Scientist: The surface in question is mostly a face of beta strands, with a few loops, on a quercetin dioxygenase-like cupin family protein from Inhella. The binder covering it is a nanobody, and numbering runs sequentially along each chain, with no antibody scheme.

The target is: MITNANQSSWALQTRQVVNHRVHQAQTLAVQSGRLWLTGAGRLDAPAQDFVLERGQTLRLEPGQSVLIEALQPSDFLLAESL

The starting nanobody is: QVQLQESGGGLVQPGGSLRLSCAASGSISDENMMGWYRQTPGNQRELVATITFSGSTLYADSLKGRFTISRENAENTVYLQMNSLKPEDTAIYYCKYREVDDYGYIEHYWGQGTQVTVSS

Backbone model:
């Protein structure tokens, strides 16, 4: 499969938080550090929390917002998923 | 261990307001999130709002700005100000406390719930 992902790079300092609105399915990939993610649940599922470290990924579904908090200095990518 | 005490629920007419409170006590971490969920009969609990220790917030889209979450960290207390209440807001409202331990596990604590009823 050829991936035409539109992606962005993010850097957060300890305790910085981004409120990220997901418009298209995306994959969050942690490049370094440690992130605490909590997302608004879909109406048919409860919201979940994730702690992600280097090498871990999480799929983000469109129509939700997620809080992304750095538990330590962290770098991550957001890339469109097909 | 964390204990949660909720208050502020009750019966209110449409268009009215309520303010919910939830105090956390016990072994409180400074790496926590607190929030509110609600549940109607026959449905799963749904997120209403959550707030990080540093004060960043997340709201369910369905609220359309009618609810505001806030917290007072010195008292480990979270608040939910609910304005312009509608009959559809009738539910049991649960406080939730979450923290990350040293091993990266997320520990979850729920309150017992407080009933909010919006009817004429």

How do they meet?

Colleague: The structures and the effects of mutations are all computed, not measured. The binder's Met33, Arg98, Val100 and Ile106 surround the target's Trp36, and its Leu58 lies against the target's Gly39, Ser65 and Leu67. Salt bridges join binder Asp30, Asp61 and Arg98 to target Arg15, Arg21 and Asp49, respectively. This design is the first template.

Scientist: What does M33P do, in CDR1?

Colleague: It comes out far behind in the prediction. Met33 rests on the target's Trp36 and Thr38, whereas the mutant cannot be placed reliably. Proline probably lacks the reach and may distort the backbone.

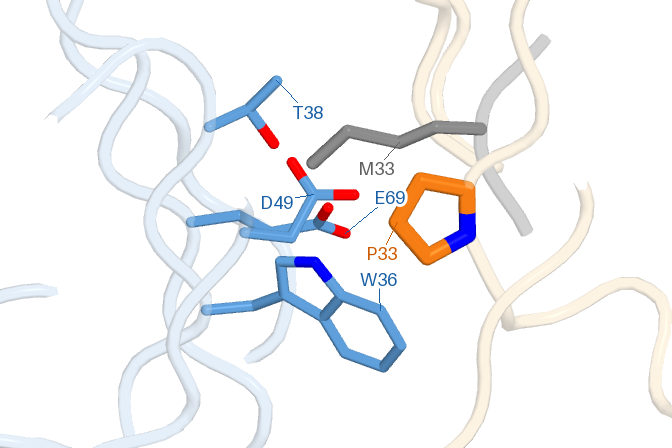
M33P near target Trp36, Thr38, Asp49 and Glu69, with the old side chain gray, the new one orange and target residues blue. The close-ups each come from a single predicted structure, whose polar contacts are dashed; the discussion ignores those that don't recur across predictions.

Scientist: And Y103G, in CDR3?

Colleague: It is level by the score, so the template stays. Tyrosine and glycine both only graze the target's Arg34, suggesting that the ring contributes little.

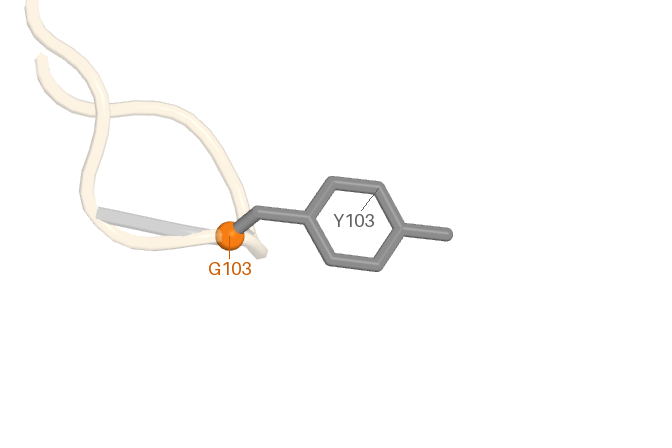
Y103G, with no target residue close enough to be drawn.

Scientist: What about N32L/Y103N/G104V?

Colleague: That mutant underperforms badly in silico. The original residues only brush the target, Asn32 at Trp36, Tyr103 at Arg34, and Gly104 at Arg34 and Val51. The mutant has no dependable binding mode, and such faint contacts don't explain why.

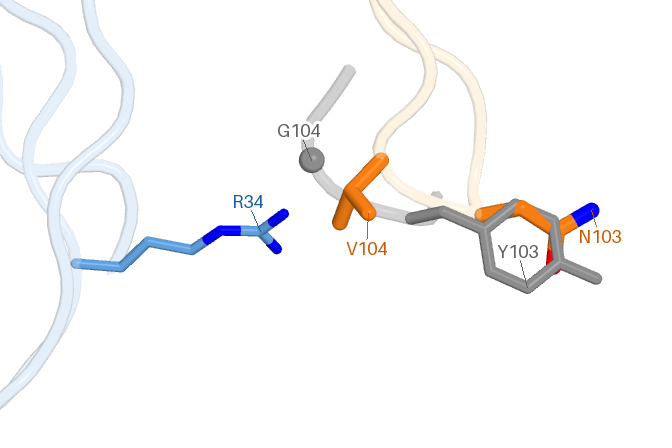
G104V and Y103N near target Arg34, with the mutant laid onto the template's pose.

Scientist: How does M33I fare?

Colleague: It is inferior by the score. Methionine's contacts with the target's Trp36 and Thr38 give way to an uncertain placement. Isoleucine is also hydrophobic, but shorter and branched near the backbone, so shape seems to matter.

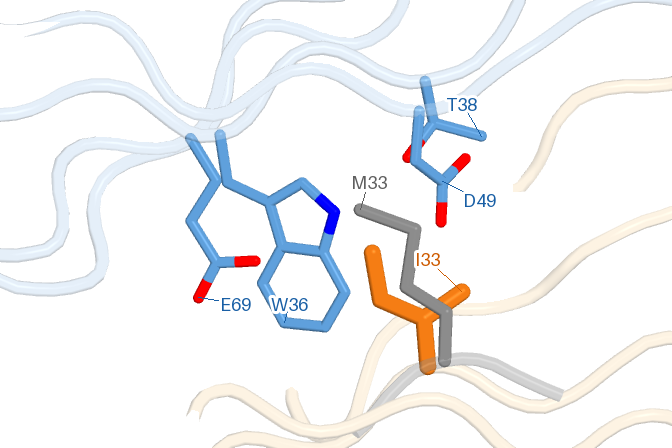
M33I near target Trp36, Thr38, Asp49 and Glu69.

Scientist: And L58P/I106T, spanning CDR2 and CDR3?

Colleague: The pair is expected to reduce affinity sharply. Leu58 covers the target's patch around Leu67, and Ile106 touches its Trp36, Asp49, Phe50 and Val51. No convincing complex emerges. Both mutations remove hydrophobic bulk, so either could be responsible.

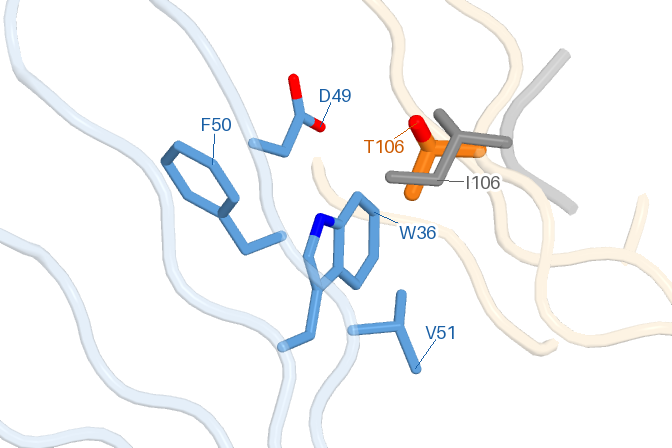
I106T near target Trp36, Asp49, Phe50 and Val51.

Scientist: What of L58P/Y103F?

Colleague: It falls far behind in the prediction, again without a trustworthy placement. Position 103 tolerates even glycine, so I suspect the proline, which removes the leucine lying against the target's Ser65 and Leu67.

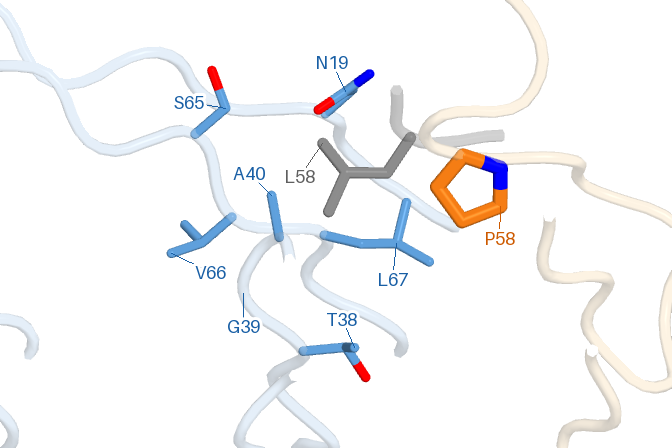
L58P near target Thr38, Gly39, Ser65 and Leu67.

Scientist: What happens with M33R?

Colleague: It outperforms the template in silico and replaces it. Arginine keeps methionine's contact with the target's Trp36, adds hydrogen bonds to that residue's backbone and to Thr38, and forms a salt bridge with Glu69. The binder's Arg98 loses its hydrogen bond to Thr38, while Leu58 gains contact there. A long stalk with a positive tip appears to suit an aromatic ring flanked by polar and acidic groups.

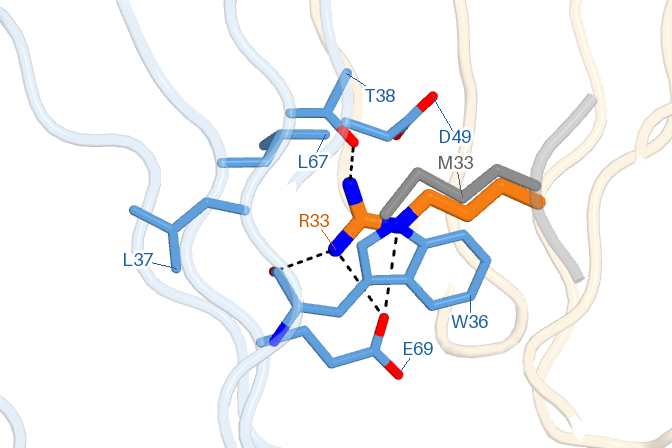
M33R near target Trp36, Thr38, Asp49 and Glu69.

Scientist: And D30N/S56D/L58Q?

Colleague: By the score it is far inferior, and its position on the target is unresolved. Binder Asp30 gives up the charge that pairs with target Arg15, position 56 puts an acid beside target Val17, and position 58 turns polar against target Leu67. Any of these could contribute.

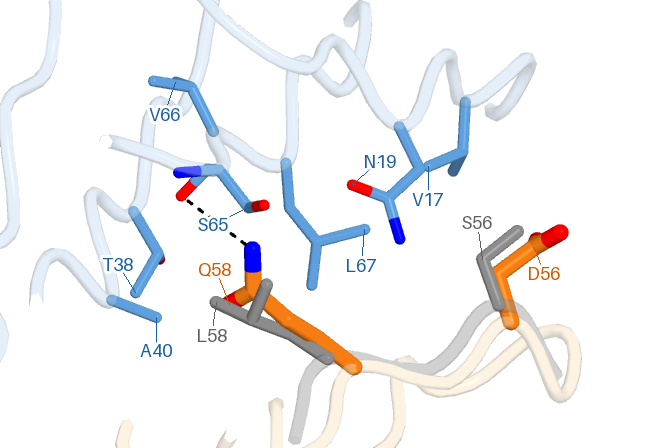
L58Q and S56D near target Val17, Thr38, Ser65 and Leu67.

Scientist: How about L58I/G104E?

Colleague: It comes out behind in the prediction. Ile58 keeps the target's Ser65 and Leu67 but loses Thr38, Gly39 and Ala40. Glu104 only skims target Arg34, forming no salt bridge, and the binder's Leu47, Thr52 and Val100 each lose a contact. Leucine may fit better, though the two mutations can't be separated.

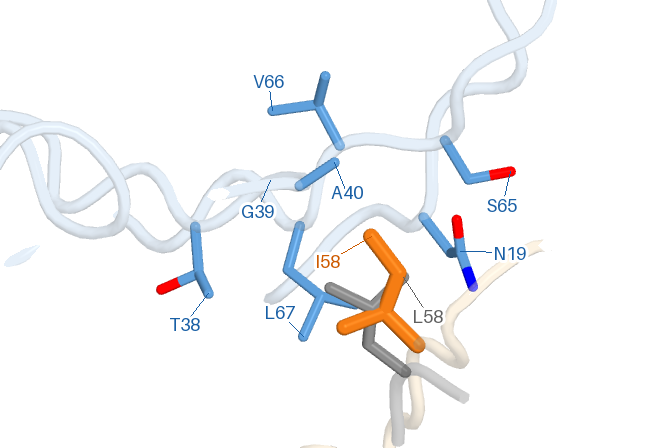
L58I near target Thr38, Gly39, Ala40, Ser65 and Leu67.

Scientist: What does S56G/E107Y give?

Colleague: It is expected to enhance affinity, and becomes the template. Ser56 sits against the target's Val17, while glycine only grazes Val17 and Leu67. Position 107 has no lasting contact before or after. Elsewhere, binder Thr52 reaches target Leu67, and Ser54 and Asp102 gain backbone-mediated hydrogen bonds with target Arg15 and Arg34, though Val100 leaves target Val51. The loops may settle differently, but neither mutation can take sole credit.

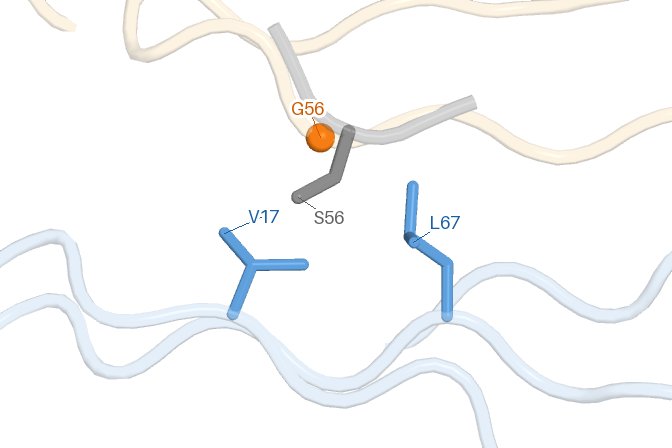
S56G near target Val17 and Leu67.

Scientist: And R33K/T57P?

Colleague: That pair underperforms in silico. Lysine keeps the contacts with the target's Trp36, Thr38 and Glu69 but loses the hydrogen bond to Trp36's backbone. Pro57 retains threonine's backbone hydrogen bond to target Asn19. Arginine's broader tip may matter, although proline could carry its own cost.

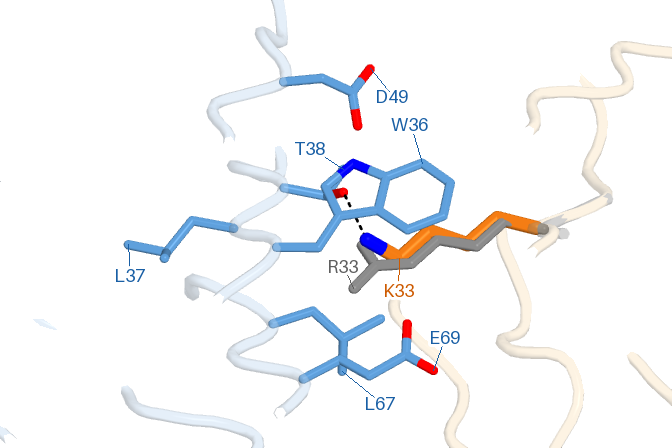
R33K near target Trp36, Thr38 and Glu69.

Scientist: What about R33P/V100I?

Colleague: A large drop in affinity is predicted. Pro33 still touches the target's Trp36, but arginine's hydrogen bonds and salt bridge vanish, as does binder Asp102's bond to target Arg34. Ile100 stays on Trp36 and trades target Leu71 for Val51. Given M33P, proline is the likelier cause.

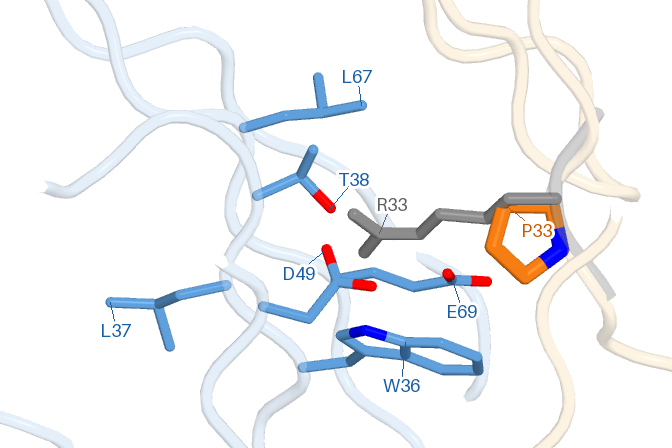
R33P near target Trp36, Thr38 and Glu69.

Scientist: How does E31I/R98A/I106L compare?

Colleague: It is superior by the score and is the new template. Binder Glu31 pairs with the target's Arg15 but sits near the like-charged Glu69, whereas isoleucine lies against Trp36. Ala98 keeps Trp36 and gives up the salt bridge to target Asp49, which the binder's Arg33 and Lys96 now both engage. Leu106 keeps Trp36 and Asp49, while Val100 takes over target Val51. Less repulsion and rearranged charge pairs plausibly help, but no mutation is tested alone.

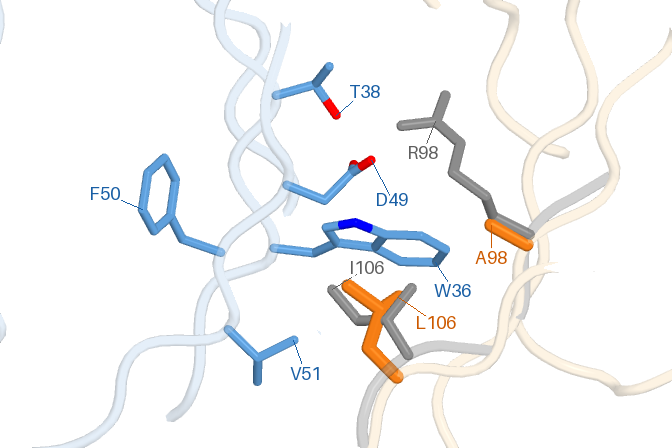
I106L and R98A near target Trp36, Asp49 and Val51.

Scientist: And T52E, in CDR2?

Colleague: It trails the template in the prediction. Threonine touches the target's Val17, Leu67 and Glu69. Glutamate keeps the first two but brings a negative charge close to Glu69, and binder Arg33 gains contact with Leu67 while losing its salt bridge to target Asp49. Repulsion probably disturbs that network.

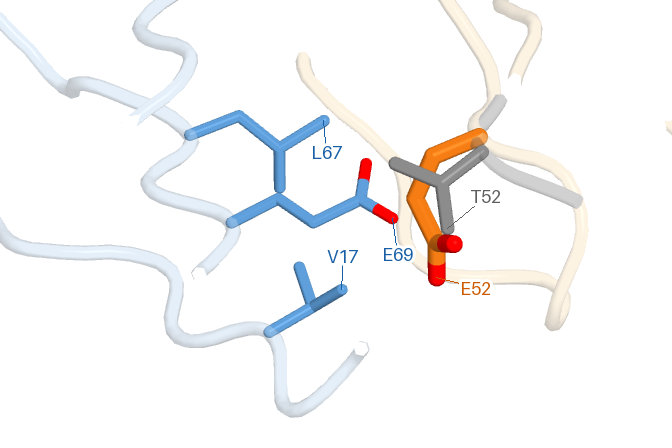
T52E near target Val17, Leu67 and Glu69.

Scientist: What comes of Y59F/G104N?

Colleague: It performs about equally in silico, so it isn't carried forward. Either ring at 59 just brushes the target's Ala40. Unlike glycine, Asn104 hydrogen-bonds to target Arg34 and Glu53 and rests on Val51, while binder His108 loses contact with target Asp49. Extra hydrogen bonds need not pay, perhaps because they replace bonds to water.

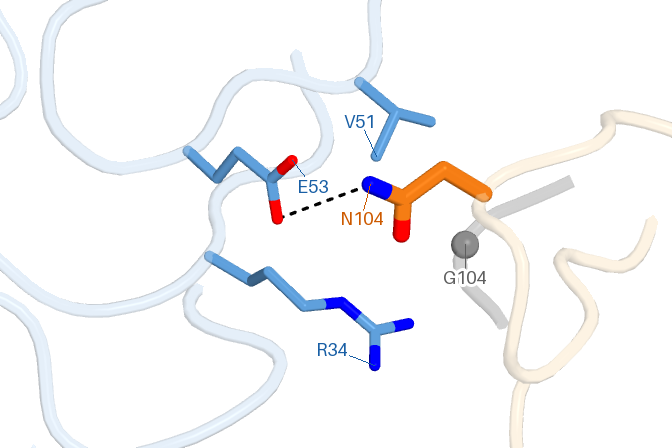
G104N near target Arg34, Val51 and Glu53.

Scientist: And D30E/R33Y/F53Y?

Colleague: It is expected to reduce affinity greatly. Tyr33 touches the target's Trp36 and Thr38 and hydrogen-bonds to Glu69, but cannot replace arginine's salt bridges to Asp49 and Glu69. Position 30 loses its backbone hydrogen bond to target Arg15, which either ring at 53 only skims. The missing positive charge is my main suspect, though it isn't isolated.

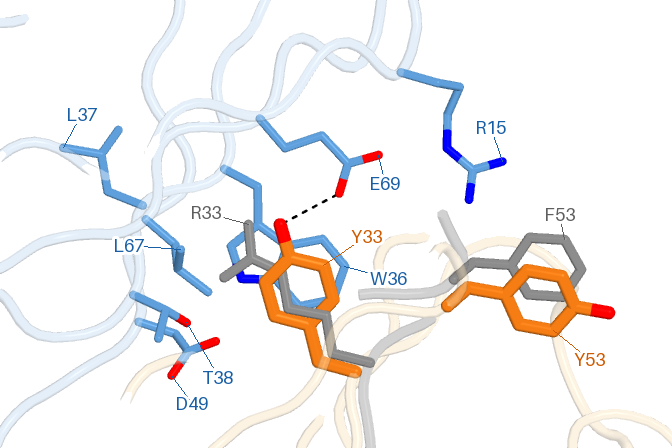
R33Y and F53Y near target Arg15, Trp36, Asp49 and Glu69.

Scientist: What about N32I/R33S?

Colleague: It comes out far behind in the prediction. Ile32 meets the target's Trp36 more fully than asparagine, but Ser33 keeps only Trp36, losing arginine's hydrogen bonds and both salt bridges. New hydrogen bonds from binder Tyr37 and Ser54 apparently don't compensate.

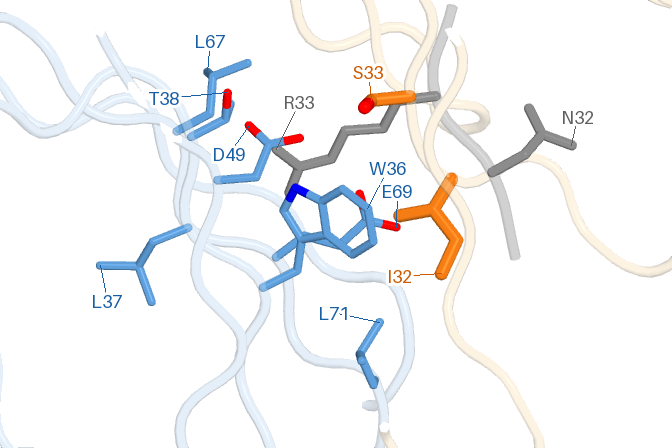
R33S and N32I near target Trp36, Thr38, Asp49 and Glu69.

Scientist: Which design is best overall?

Colleague: The template carrying E31I/M33R/S56G/R98A/I106L/E107Y. It comes out far ahead of the start in the prediction, with a confidently modelled interface.

Its sequence is: QVQLQESGGGLVQPGGSLRLSCAASGSISDINRMGWYRQTPGNQRELVATITFSGGTLYADSLKGRFTISRENAENTVYLQMNSLKPEDTAIYYCKYAEVDDYGYLYHYWGQGTQVTVSS

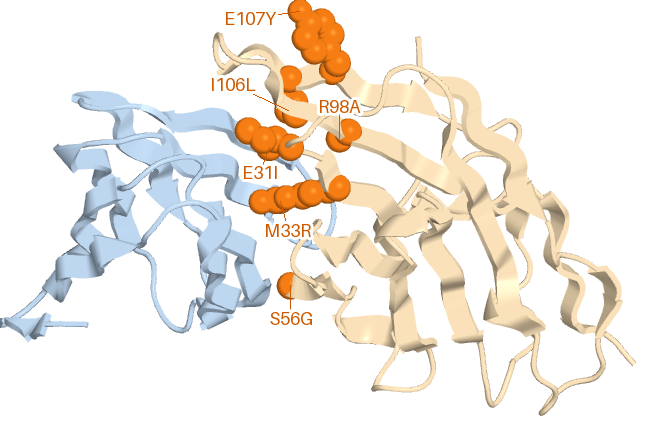
The final complex, with the target pale blue, the binder pale orange and the side chains that differ from the start as orange spheres.

Scientist: So what does this target want from a binder?

Colleague: The predictions favor nonpolar side chains around the target's Trp36, here the binder's Ile31, Ala98, Val100 and Leu106. The best-supported choice is arginine at binder position 33, which lies against that ring, hydrogen-bonds to Thr38 and bridges Asp49 and Glu69, with binder Lys96 also pairing with Asp49.

Over the target's Val17 and Leu67, they favor an uncharged residue such as threonine at 52, with leucine at 58, since every mutant replacing that leucine falls behind. The binder's Asp61 pairs with target Arg21, and backbone hydrogen bonds from positions 30, 57 and 102 complete the interface. Positions 103 and 104 tolerate some substitutions without gain. The predictions argue against short or rigid residues at 33, proline at 58, and negative charge beside the target's Glu69.